A glutamate flanked by leucine and valine side chains lay at the heart of a helical site on the antibiotic biosynthesis monooxygenase from Cyanophyceae. The binder designed against it was a nanobody of 125 residues. All structures and effects on binding described here were computed, and none was tested by experiment.

Target sequence: MVASGPIPQAVSPQEDRSTMTGVVRTIGKVIAKPGKADALKALLMEVTELARENPGCLRFELLQGHANPGEFVTLGTWQDDAAFQSHFRSGYIDEFMREIPDLVDHPPDIQWYSPVM

Starting nanobody: EVQLVESGGGLVQPGGSLRLSCAASGFPFEYSALSWVRQAPGKGLEWIGRIWDDGSTDYNPSLKSLVTISRDNSKNTLYLQMNSLRAEDTATYYCAKPLLLARYAPDPLGAIRYWGQGTTVTVSS

Structure prediction before any mutation:
């Protein structure tokens, strides 16, 4: 065999960027309009239940603010980016986004991170 | 803790009527959907219908002429009114809580996450 042909770089279908991604951590912040905290909480409890059913969800928590009981924070831990993307693009998130316009003044603030330590 | 407790089952003659109740606690009832499901002896689960938080209802088409689902948010209570009962309506009837955010799914049983213990209705002469 001689022929170690050099390797062109056929590229586009080539790299799977998901192999570079380990655990993803997410922080979501959602703030209810005055008088809407209980309704928003009910929906966020459902998001929490459904997120925890995802096979790649390692942890998902819902927190309510002490200083502002209308402020809610979600903390997610996902085994990889594909798991987070499956959650983020799920039908239950679509339904949540459809339900909340009367409950919040601003879109949910959702950020995601790679752990450093 | 979510709790759903059915009552009102029993023996009824064919052609009779019966109203079942479900007392709910442990969740924000007024912001939640509720369902009724039944299981005849030796059969699978059959979804009866659901009532949404705004009071609108969806029914299993094969049952909708026989049943009416209603709710009383002041009492945290779900109701199932059944009329013109037949022997084939003999079953255990369950109060169930689906998730609102799972309503996109085509199978309404798949949206259910909490179940009551059931109440038995026997239609027999």
């Amino acid at each position: 065999m001689v022929a170690s042909g050099p390797i062109p770089q056929a590229v586009s279908p080539q790299e799977d960027r998901s192999t570079m991604t380990g655990v993803v951590r997410t922080i979501g912040k959602v703030i209810a309009k005055p008088g809407k905290a209980d309704a928003l909480k009910a929906l966020l409890m459902e998001v929490t239940e459904l997120a925890r059913e995802n096979p790649g969800c390692l942890r998902f928590e819902l927190l309510q603010g002490h200083a502002n009981p209308g402020e809610f924070v979600t903390l997610g831990t996902w085994q990889d980016d594909a798991a987070f993307q499956s959650h983020f693009r799920s039908g239950y998130i679509d339904e949540f986004m459809r339900e909340i316009p009367d409950l919040v003044d601003h879109p949910p603030d959702i950020q995601w991170y790679s752990p450093v330590m | 803790e979510v709790q759903l407790v059915e009552s009102g089952g029993g023996l009824v003659q064919p052609g009779g009527s019966l109203r079942l109740s479900c007392a709910a606690s442990g969740f924000p009832f007024e912001y939640s959907a509720l369902s009724w499901v039944r299981q005849a002896p030796g059969k699978g689960l059959e979804w009866i219908g659901r009532i949404w938080d705004d009071g609108s209802t969806d029914y299993n088409p094969s049952l909708k002429s026989l049943v009416t689902i209603s709710r009383d948010n002041s009492k945290n209570t779900l109701y199932l009114q059944m009329n013109s009962l037949r022997a084939e309506d003999t079953a255990t009837y369950y109060c169930a809580k689906p998730l609102l955010l799972a309503r996109y799914a085509p199978d309404p049983l798949g949206a259910i996450r909490y179940w009551g213990q059931g109440t038995t209705v026997t239609v027999s002469s």

Numbering ran sequentially along each chain rather than by an antibody scheme. That glutamate, the target's E46, formed a salt bridge with the binder's K97 and hydrogen bonds with the backbone of L100 and L101, all in CDR3. In the same loop, L101 nestled among the target's L43, E46, V47, Y92, E95 and F96, while R103 paired with the target's E95 and E99, and R113 with its E53. From CDR1, P28 rested on the target's A42, and Y31 on its D38, A39 and A42. Each round mutated the working design, the best binder so far, and was judged against it.

In round 1, the model said that L99→N in CDR3 greatly weakened the interface. The leucine had lain against the target's E46, E49 and L50, whereas the mutant could not be placed reliably. Losing nonpolar contact may have been costly in this background, but there were no new contacts to check that against.

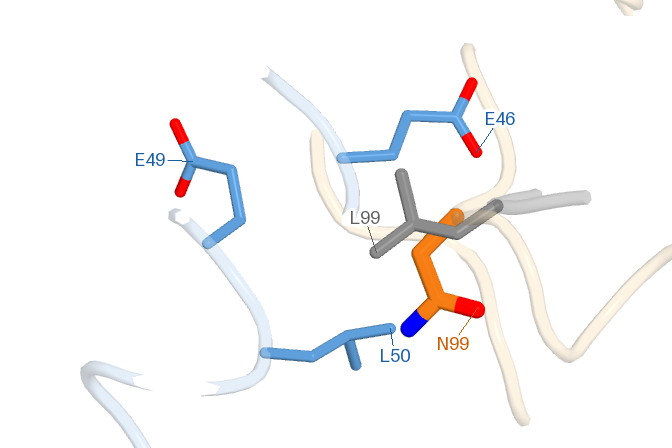
L99→N beside the target's E46, E49 and L50, with the old side chain gray, the new one orange and target residues blue. These views use one predicted model apiece and draw its polar contacts as dashes; the description keeps to bonds found in a majority of the models.

Round 2 gave a binder with L99→H, L100→H, L101→M and R103→Y, predicted to be a far weaker hit than the working design. No dependable pose emerged. The mutations replaced CDR3's run of leucines and removed the charge that had paired with the target's E95 and E99, so the blame could not be divided.

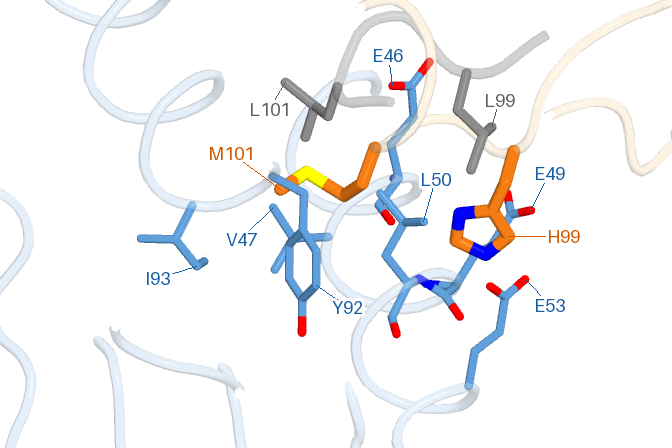
L101→M and L99→H laid onto the earlier pose, with the target's E46, V47, E49, L50, E53, Y92 and I93.

In round 3, P98→R, L101→H, R113→N and Y114→H within CDR3 strongly disfavored predicted binding, and the binder's placement was uncertain. Histidine probably suited the partly nonpolar surroundings of L101 poorly, and asparagine could not reproduce R113's salt bridge to the target's E53. The tyrosine that had hydrogen-bonded to the target's E49 was gone as well. The starting sequence remained the working design.

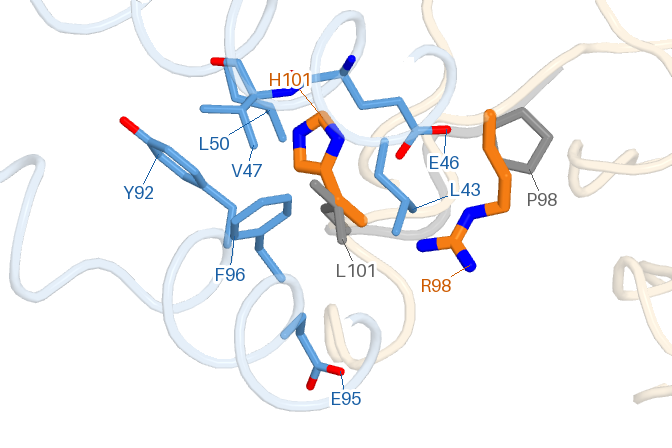
L101→H and P98→R laid onto the earlier pose, with the target's L43, E46, V47, L50, Y92, E95 and F96.

The outcome of A102→L in round 4 was a large gain in predicted binding. This CDR3 alanine had made no lasting contact, but the longer leucine reached the target's L50. Covering that nonpolar side chain apparently outweighed the loss of packing by the binder's L101 and Y104 against the target's Y92. As the only mutation, L102 earned the credit, and it was carried forward.

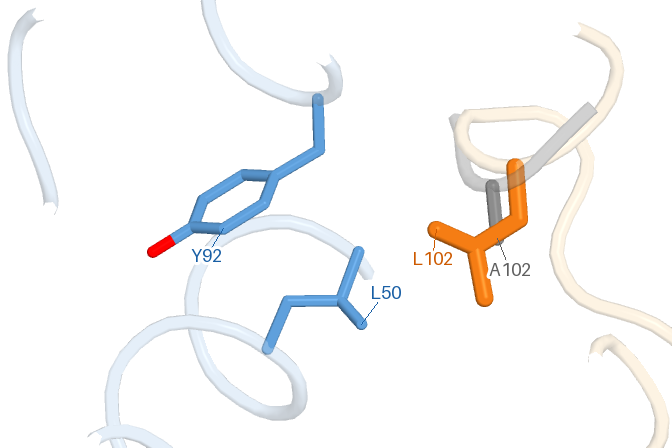
A102→L with the target's L50 and Y92.

Swapped into the working design in round 5, L99→N and L100→Y boosted predicted binding. N99 still lay against the target's E46 and L50, and added hydrogen bonds to the backbone of E46 and the side chains of E46 and E49, as an amide donor can. Y100 kept the backbone hydrogen bond to the target's E46 and leaned on that residue instead of E99. The binder's Y31 and R113 gained packing against the target's A42 and E49 respectively, while L101 lost its backbone bond to E46.

Both mutations were kept. The same asparagine had fared badly in round 1, so its value evidently depended on its neighbors, perhaps because L102 now helped cover the target's L50.

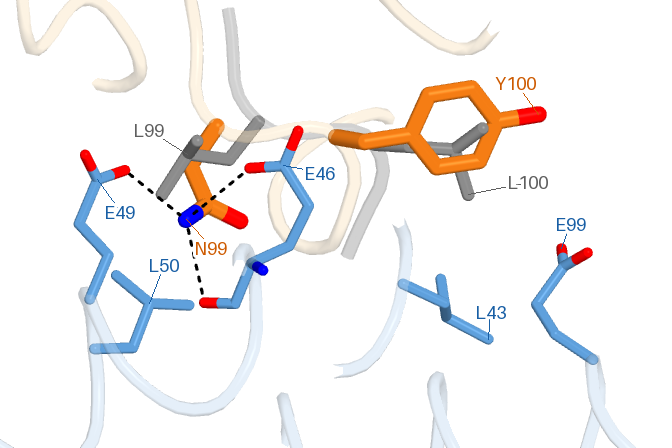
L99→N and L100→Y with the target's L43, E46, E49, L50 and E99.

In round 6, D53→N, N99→L, Y100→L and G110→S seemed to hurt modelled binding badly, leaving no trustworthy pose. The binder's D53 in CDR2 and G110 in CDR3 had held no steady contacts. Removing N99's amide was a plausible cost, although the leucine pair had been workable before, so the contacts did not fully explain the drop.

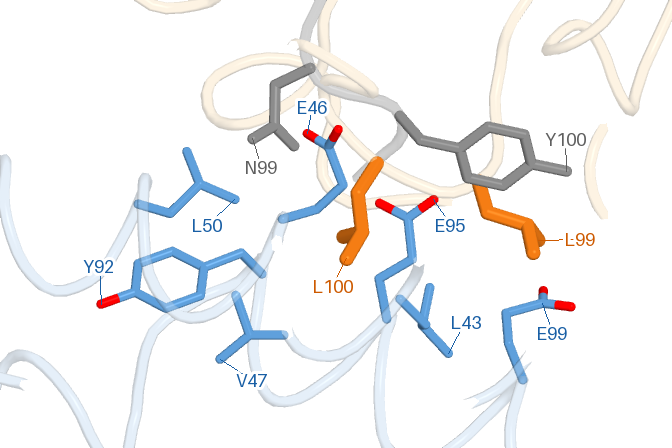
Y100→L and N99→L with the target's L43, E46, V47, L50, Y92, E95 and E99.

For round 7, the model said that K97→R greatly weakened the interface. Arginine kept the salt bridge to the target's E46 and added one to E49, while the binder's Y100 gained contact with the target's E99, and L101 with its L50. However, N99 lost its hydrogen bond to the E46 side chain, and in CDR1, P28 left the target's M45 and Y31 its A42. The bulkier cation may have disturbed the fit around E46. Lysine stayed.

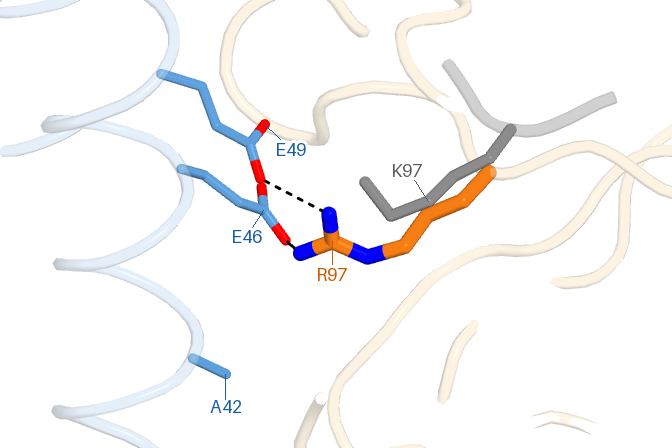
K97→R with the target's A42, E46 and E49.

The binder with L102→F and R103→Y, in round 8, was a far weaker predicted hit, with no reliable placement. Phenylalanine might have fitted the target's L50 less well than leucine had, and tyrosine lacked the charge for R103's salt bridges to the target's E95 and E99. Either could have been responsible.

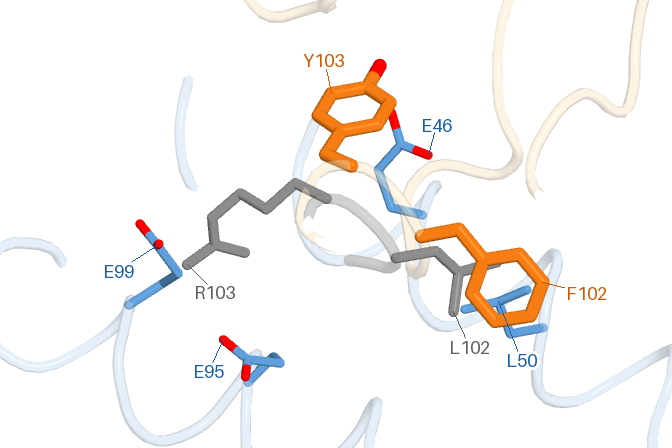
L102→F and R103→Y laid onto the earlier pose, with the target's E46, L50, E95 and E99.

In round 9, Y31→F in CDR1 and Y114→P in CDR3 heavily disfavored computed binding. Y31 had covered the target's D38, A39 and A42, and Y114 had hydrogen-bonded to its E49. The new contacts could not be established. Phenylalanine removed only a hydroxyl, whereas proline also constrained the backbone and might have distorted the base of the loop.

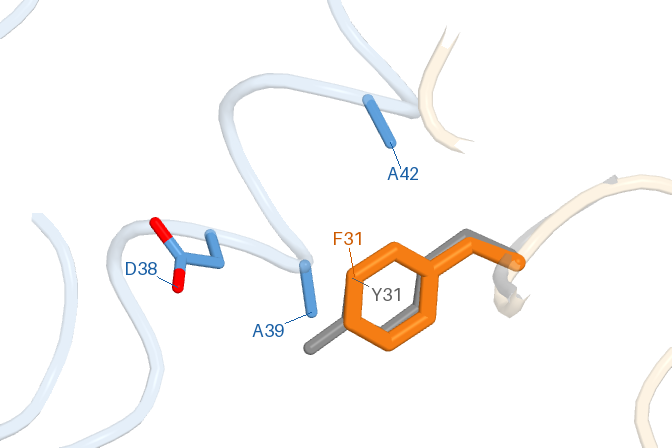
Y31→F laid onto the earlier pose, with the target's D38, A39 and A42.

Round 10 combined Y31→F, S32→R, A33→I and N99→Y, and the outcome was a large loss of predicted binding. None of the mutated CDR1 residues held a steady contact, so Y31's packing was forfeited. Y99 lay across the target's E46, E49 and L50 and hydrogen-bonded to E53, but lacked asparagine's bonds to E46 and E49. The binder's Y100 and R113 also lost packing, possibly crowded by the new ring.

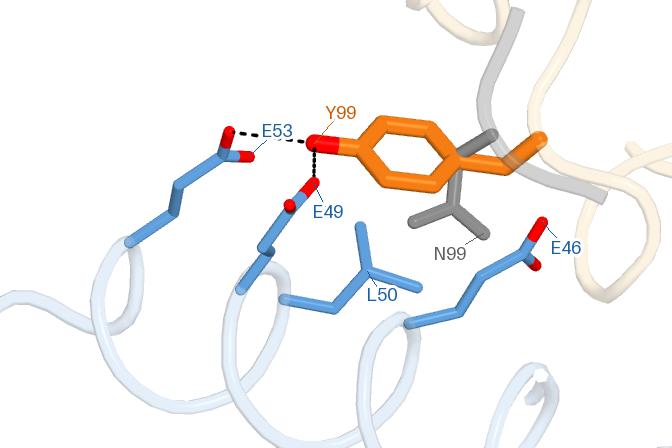
N99→Y with the target's E46, E49, L50 and E53.

Introduced alone in round 11, P28→T severely impaired predicted binding. The CDR1 proline had rested against the target's A42 and M45, and with threonine the model found no convincing arrangement. Proline's nonpolar ring probably suited those side chains, and its rigidity may also have shaped the loop.

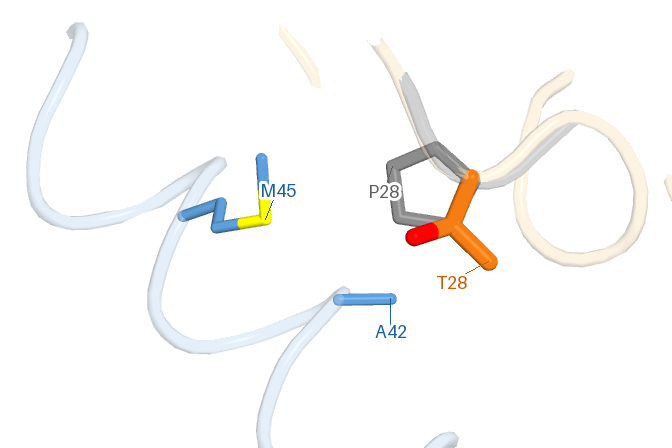
P28→T laid onto the earlier pose, with the target's A42 and M45.

In round 12, P98→N and Y100→N seemed to hurt binding in the model. Locally little changed: residue 98 still only grazed the target's E46, and residue 100 kept its packing and backbone bond there. Elsewhere, the binder's P28 shifted from the target's M45 to K41, Y31 left A42, and N99 lost its bond to the E46 side chain. New contacts from K97 to the target's E49 and from L101 to its L50 apparently did not compensate, echoing round 7.

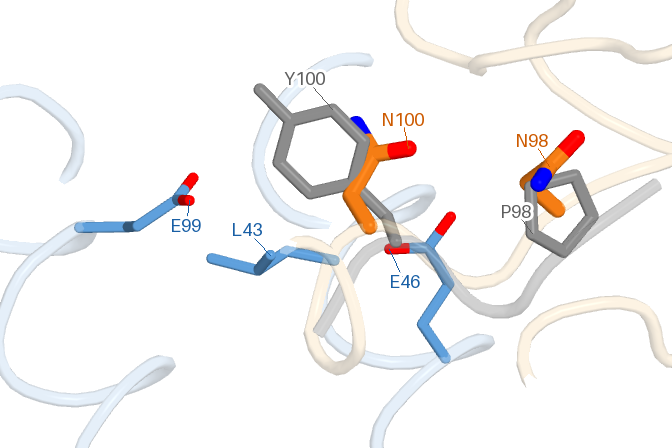
Y100→N and P98→N with the target's L43, E46 and E99.

According to the model, P28→S, Y31→R, P98→H and L101→T in round 13 weakened the interface sharply, and the pose was unresolved. Threonine was probably too short and polar to replace leucine among the target's L43, V47, Y92 and F96. The CDR1 residues that had touched the target changed too, so no single cause stood out. The round 5 binder remained the working design.

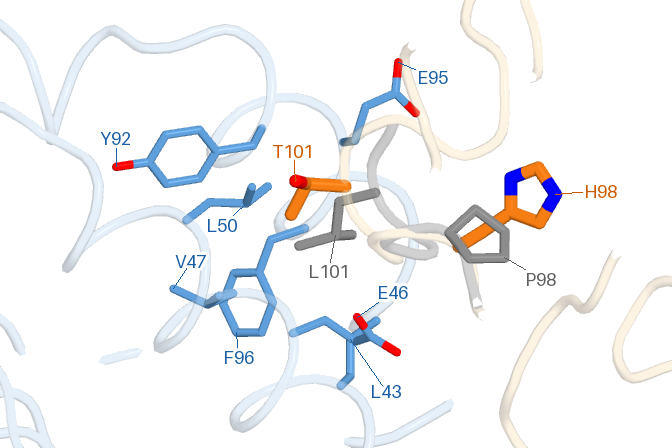
L101→T and P98→H laid onto the earlier pose, with the target's L43, E46, V47, L50, Y92, E95 and F96.

With D53→N, Y100→L, P106→K and Y114→S, the round 14 binder was predicted to be a stronger hit. L100 engaged the target's E46 as tyrosine had, and the binder's R103 gained packing against the target's E95. N53 and K106, like their predecessors, made no steady contact, and S114 gave up tyrosine's hydrogen bond and packing with the target's E49. These contacts did not readily explain the gain, though a more positive binder might have suited this acidic site. All four mutations were carried forward.

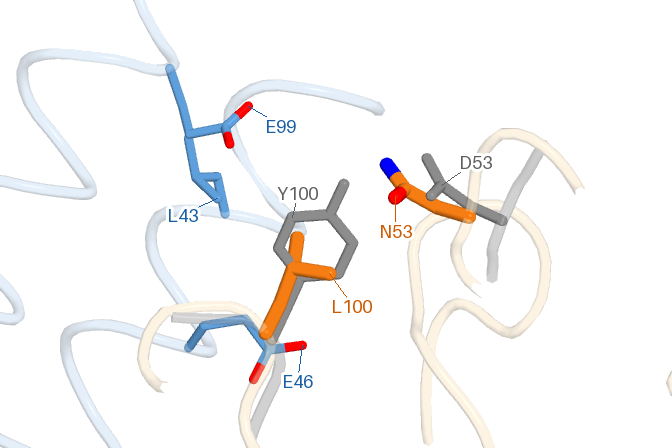
Y100→L and D53→N with the target's L43, E46 and E99.

In round 15, N99→L and L102→D within CDR3 strongly disfavored predicted binding. L99 touched the target's E46, E49 and L50 without the amide's hydrogen bonds. D102 still met the target's L50, but a carboxylate was presumably a poor partner for leucine. The binder's L101 regained its backbone bond to E46, while P28, L100 and L101 lost packing against the target's M45, E46 and Y92 respectively.

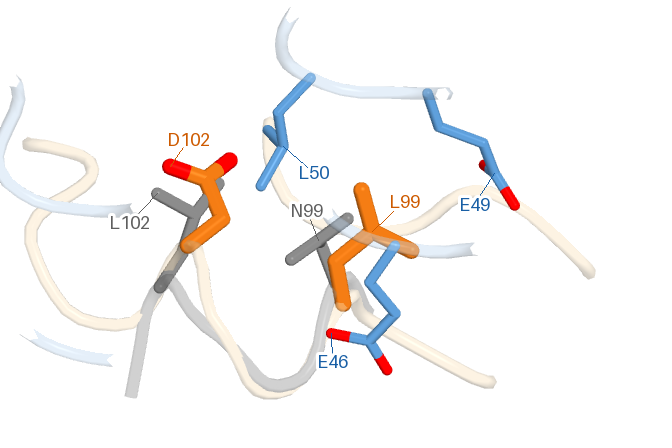
N99→L and L102→D with the target's E46, E49 and L50.

The outcome of P28→R, S32→W, L100→F and Y104→F in round 16 was a steep loss of computed binding, with no credible pose. The proline beside the target's A42 and M45 was gone, and larger rings at binder positions 32 and 100 might have crowded the target's E46. Y104 had leaned on the target's E95, but the role of its hydroxyl could not be separated out.

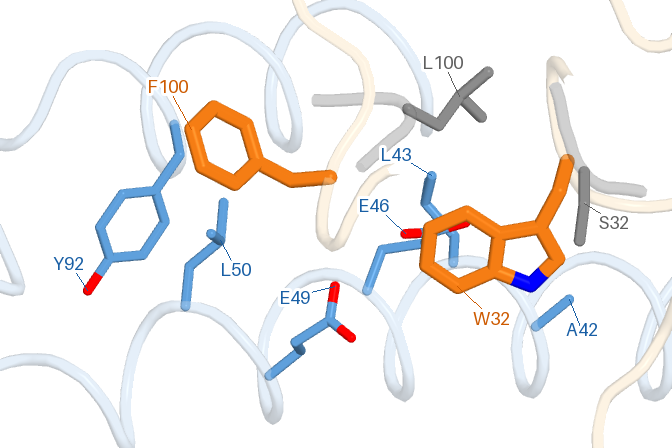
L100→F and S32→W laid onto the earlier pose, with the target's A42, L43, E46, E49, L50 and Y92.

Swapped into the working design in round 17, Y31→V and P98→L greatly impaired modelled binding. Valine reached only the target's A42, where tyrosine had also spanned D38 and A39. L98 brushed the target's E46 as lightly as proline had, and the binder's R103 lost its packing against the target's E95. A smaller CDR1 footprint, a looser CDR3 or both could have accounted for the loss.

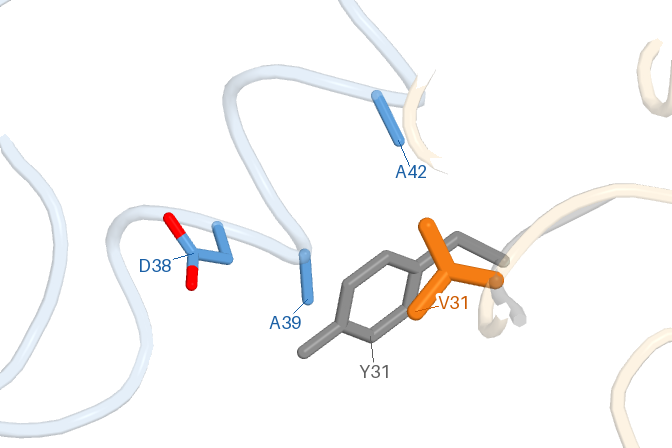
Y31→V with the target's D38, A39 and A42.

The best design overall came from round 14 and differed from the start by D53→N, L99→N, A102→L, P106→K and Y114→S. It was predicted to bind far better than the starting nanobody, and its interface was modelled with confidence.

Final sequence: EVQLVESGGGLVQPGGSLRLSCAASGFPFEYSALSWVRQAPGKGLEWIGRIWNDGSTDYNPSLKSLVTISRDNSKNTLYLQMNSLRAEDTATYYCAKPNLLLRYAKDPLGAIRSWGQGTTVTVSS

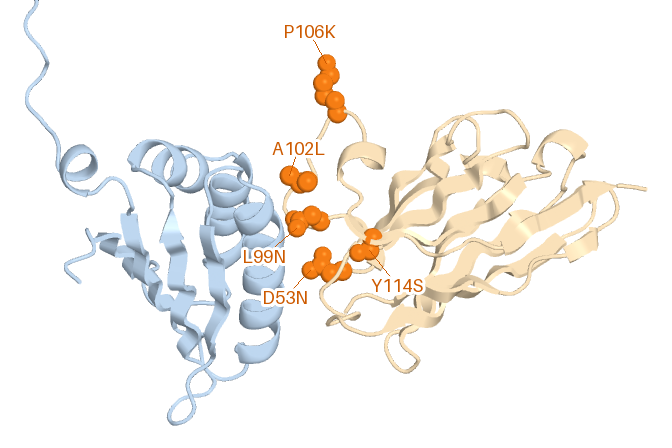
The whole final complex, with the target pale blue, the binder pale orange and side chains that differ from the start as orange spheres.

The predictions favored a binder that surrounded the target's E46 with polar partners: lysine at 97 for a salt bridge, the backbone of residue 100, which served with leucine or tyrosine, and asparagine at 99, which was favored only in designs that also carried L102. Beside these, they favored leucine at 101 among the target's L43, V47, Y92 and F96, and leucine at 102 against its L50, the clearest single gain. The preferred designs kept arginine at 103 for the target's E95 and E99 and at 113 for its E53, with P28 and Y31 covering the target helix from D38 to M45.

The predictions argued directly against arginine at 97 and threonine at 28. Less certainly, since those mutations came in groups, they argued against polar residues at 101 or 102, the loss of either arginine, and replacing Y31 or P98. Extra contacts were no guarantee of better predicted binding when they came at the expense of CDR1 packing and N99's hydrogen bonding to the target's E46.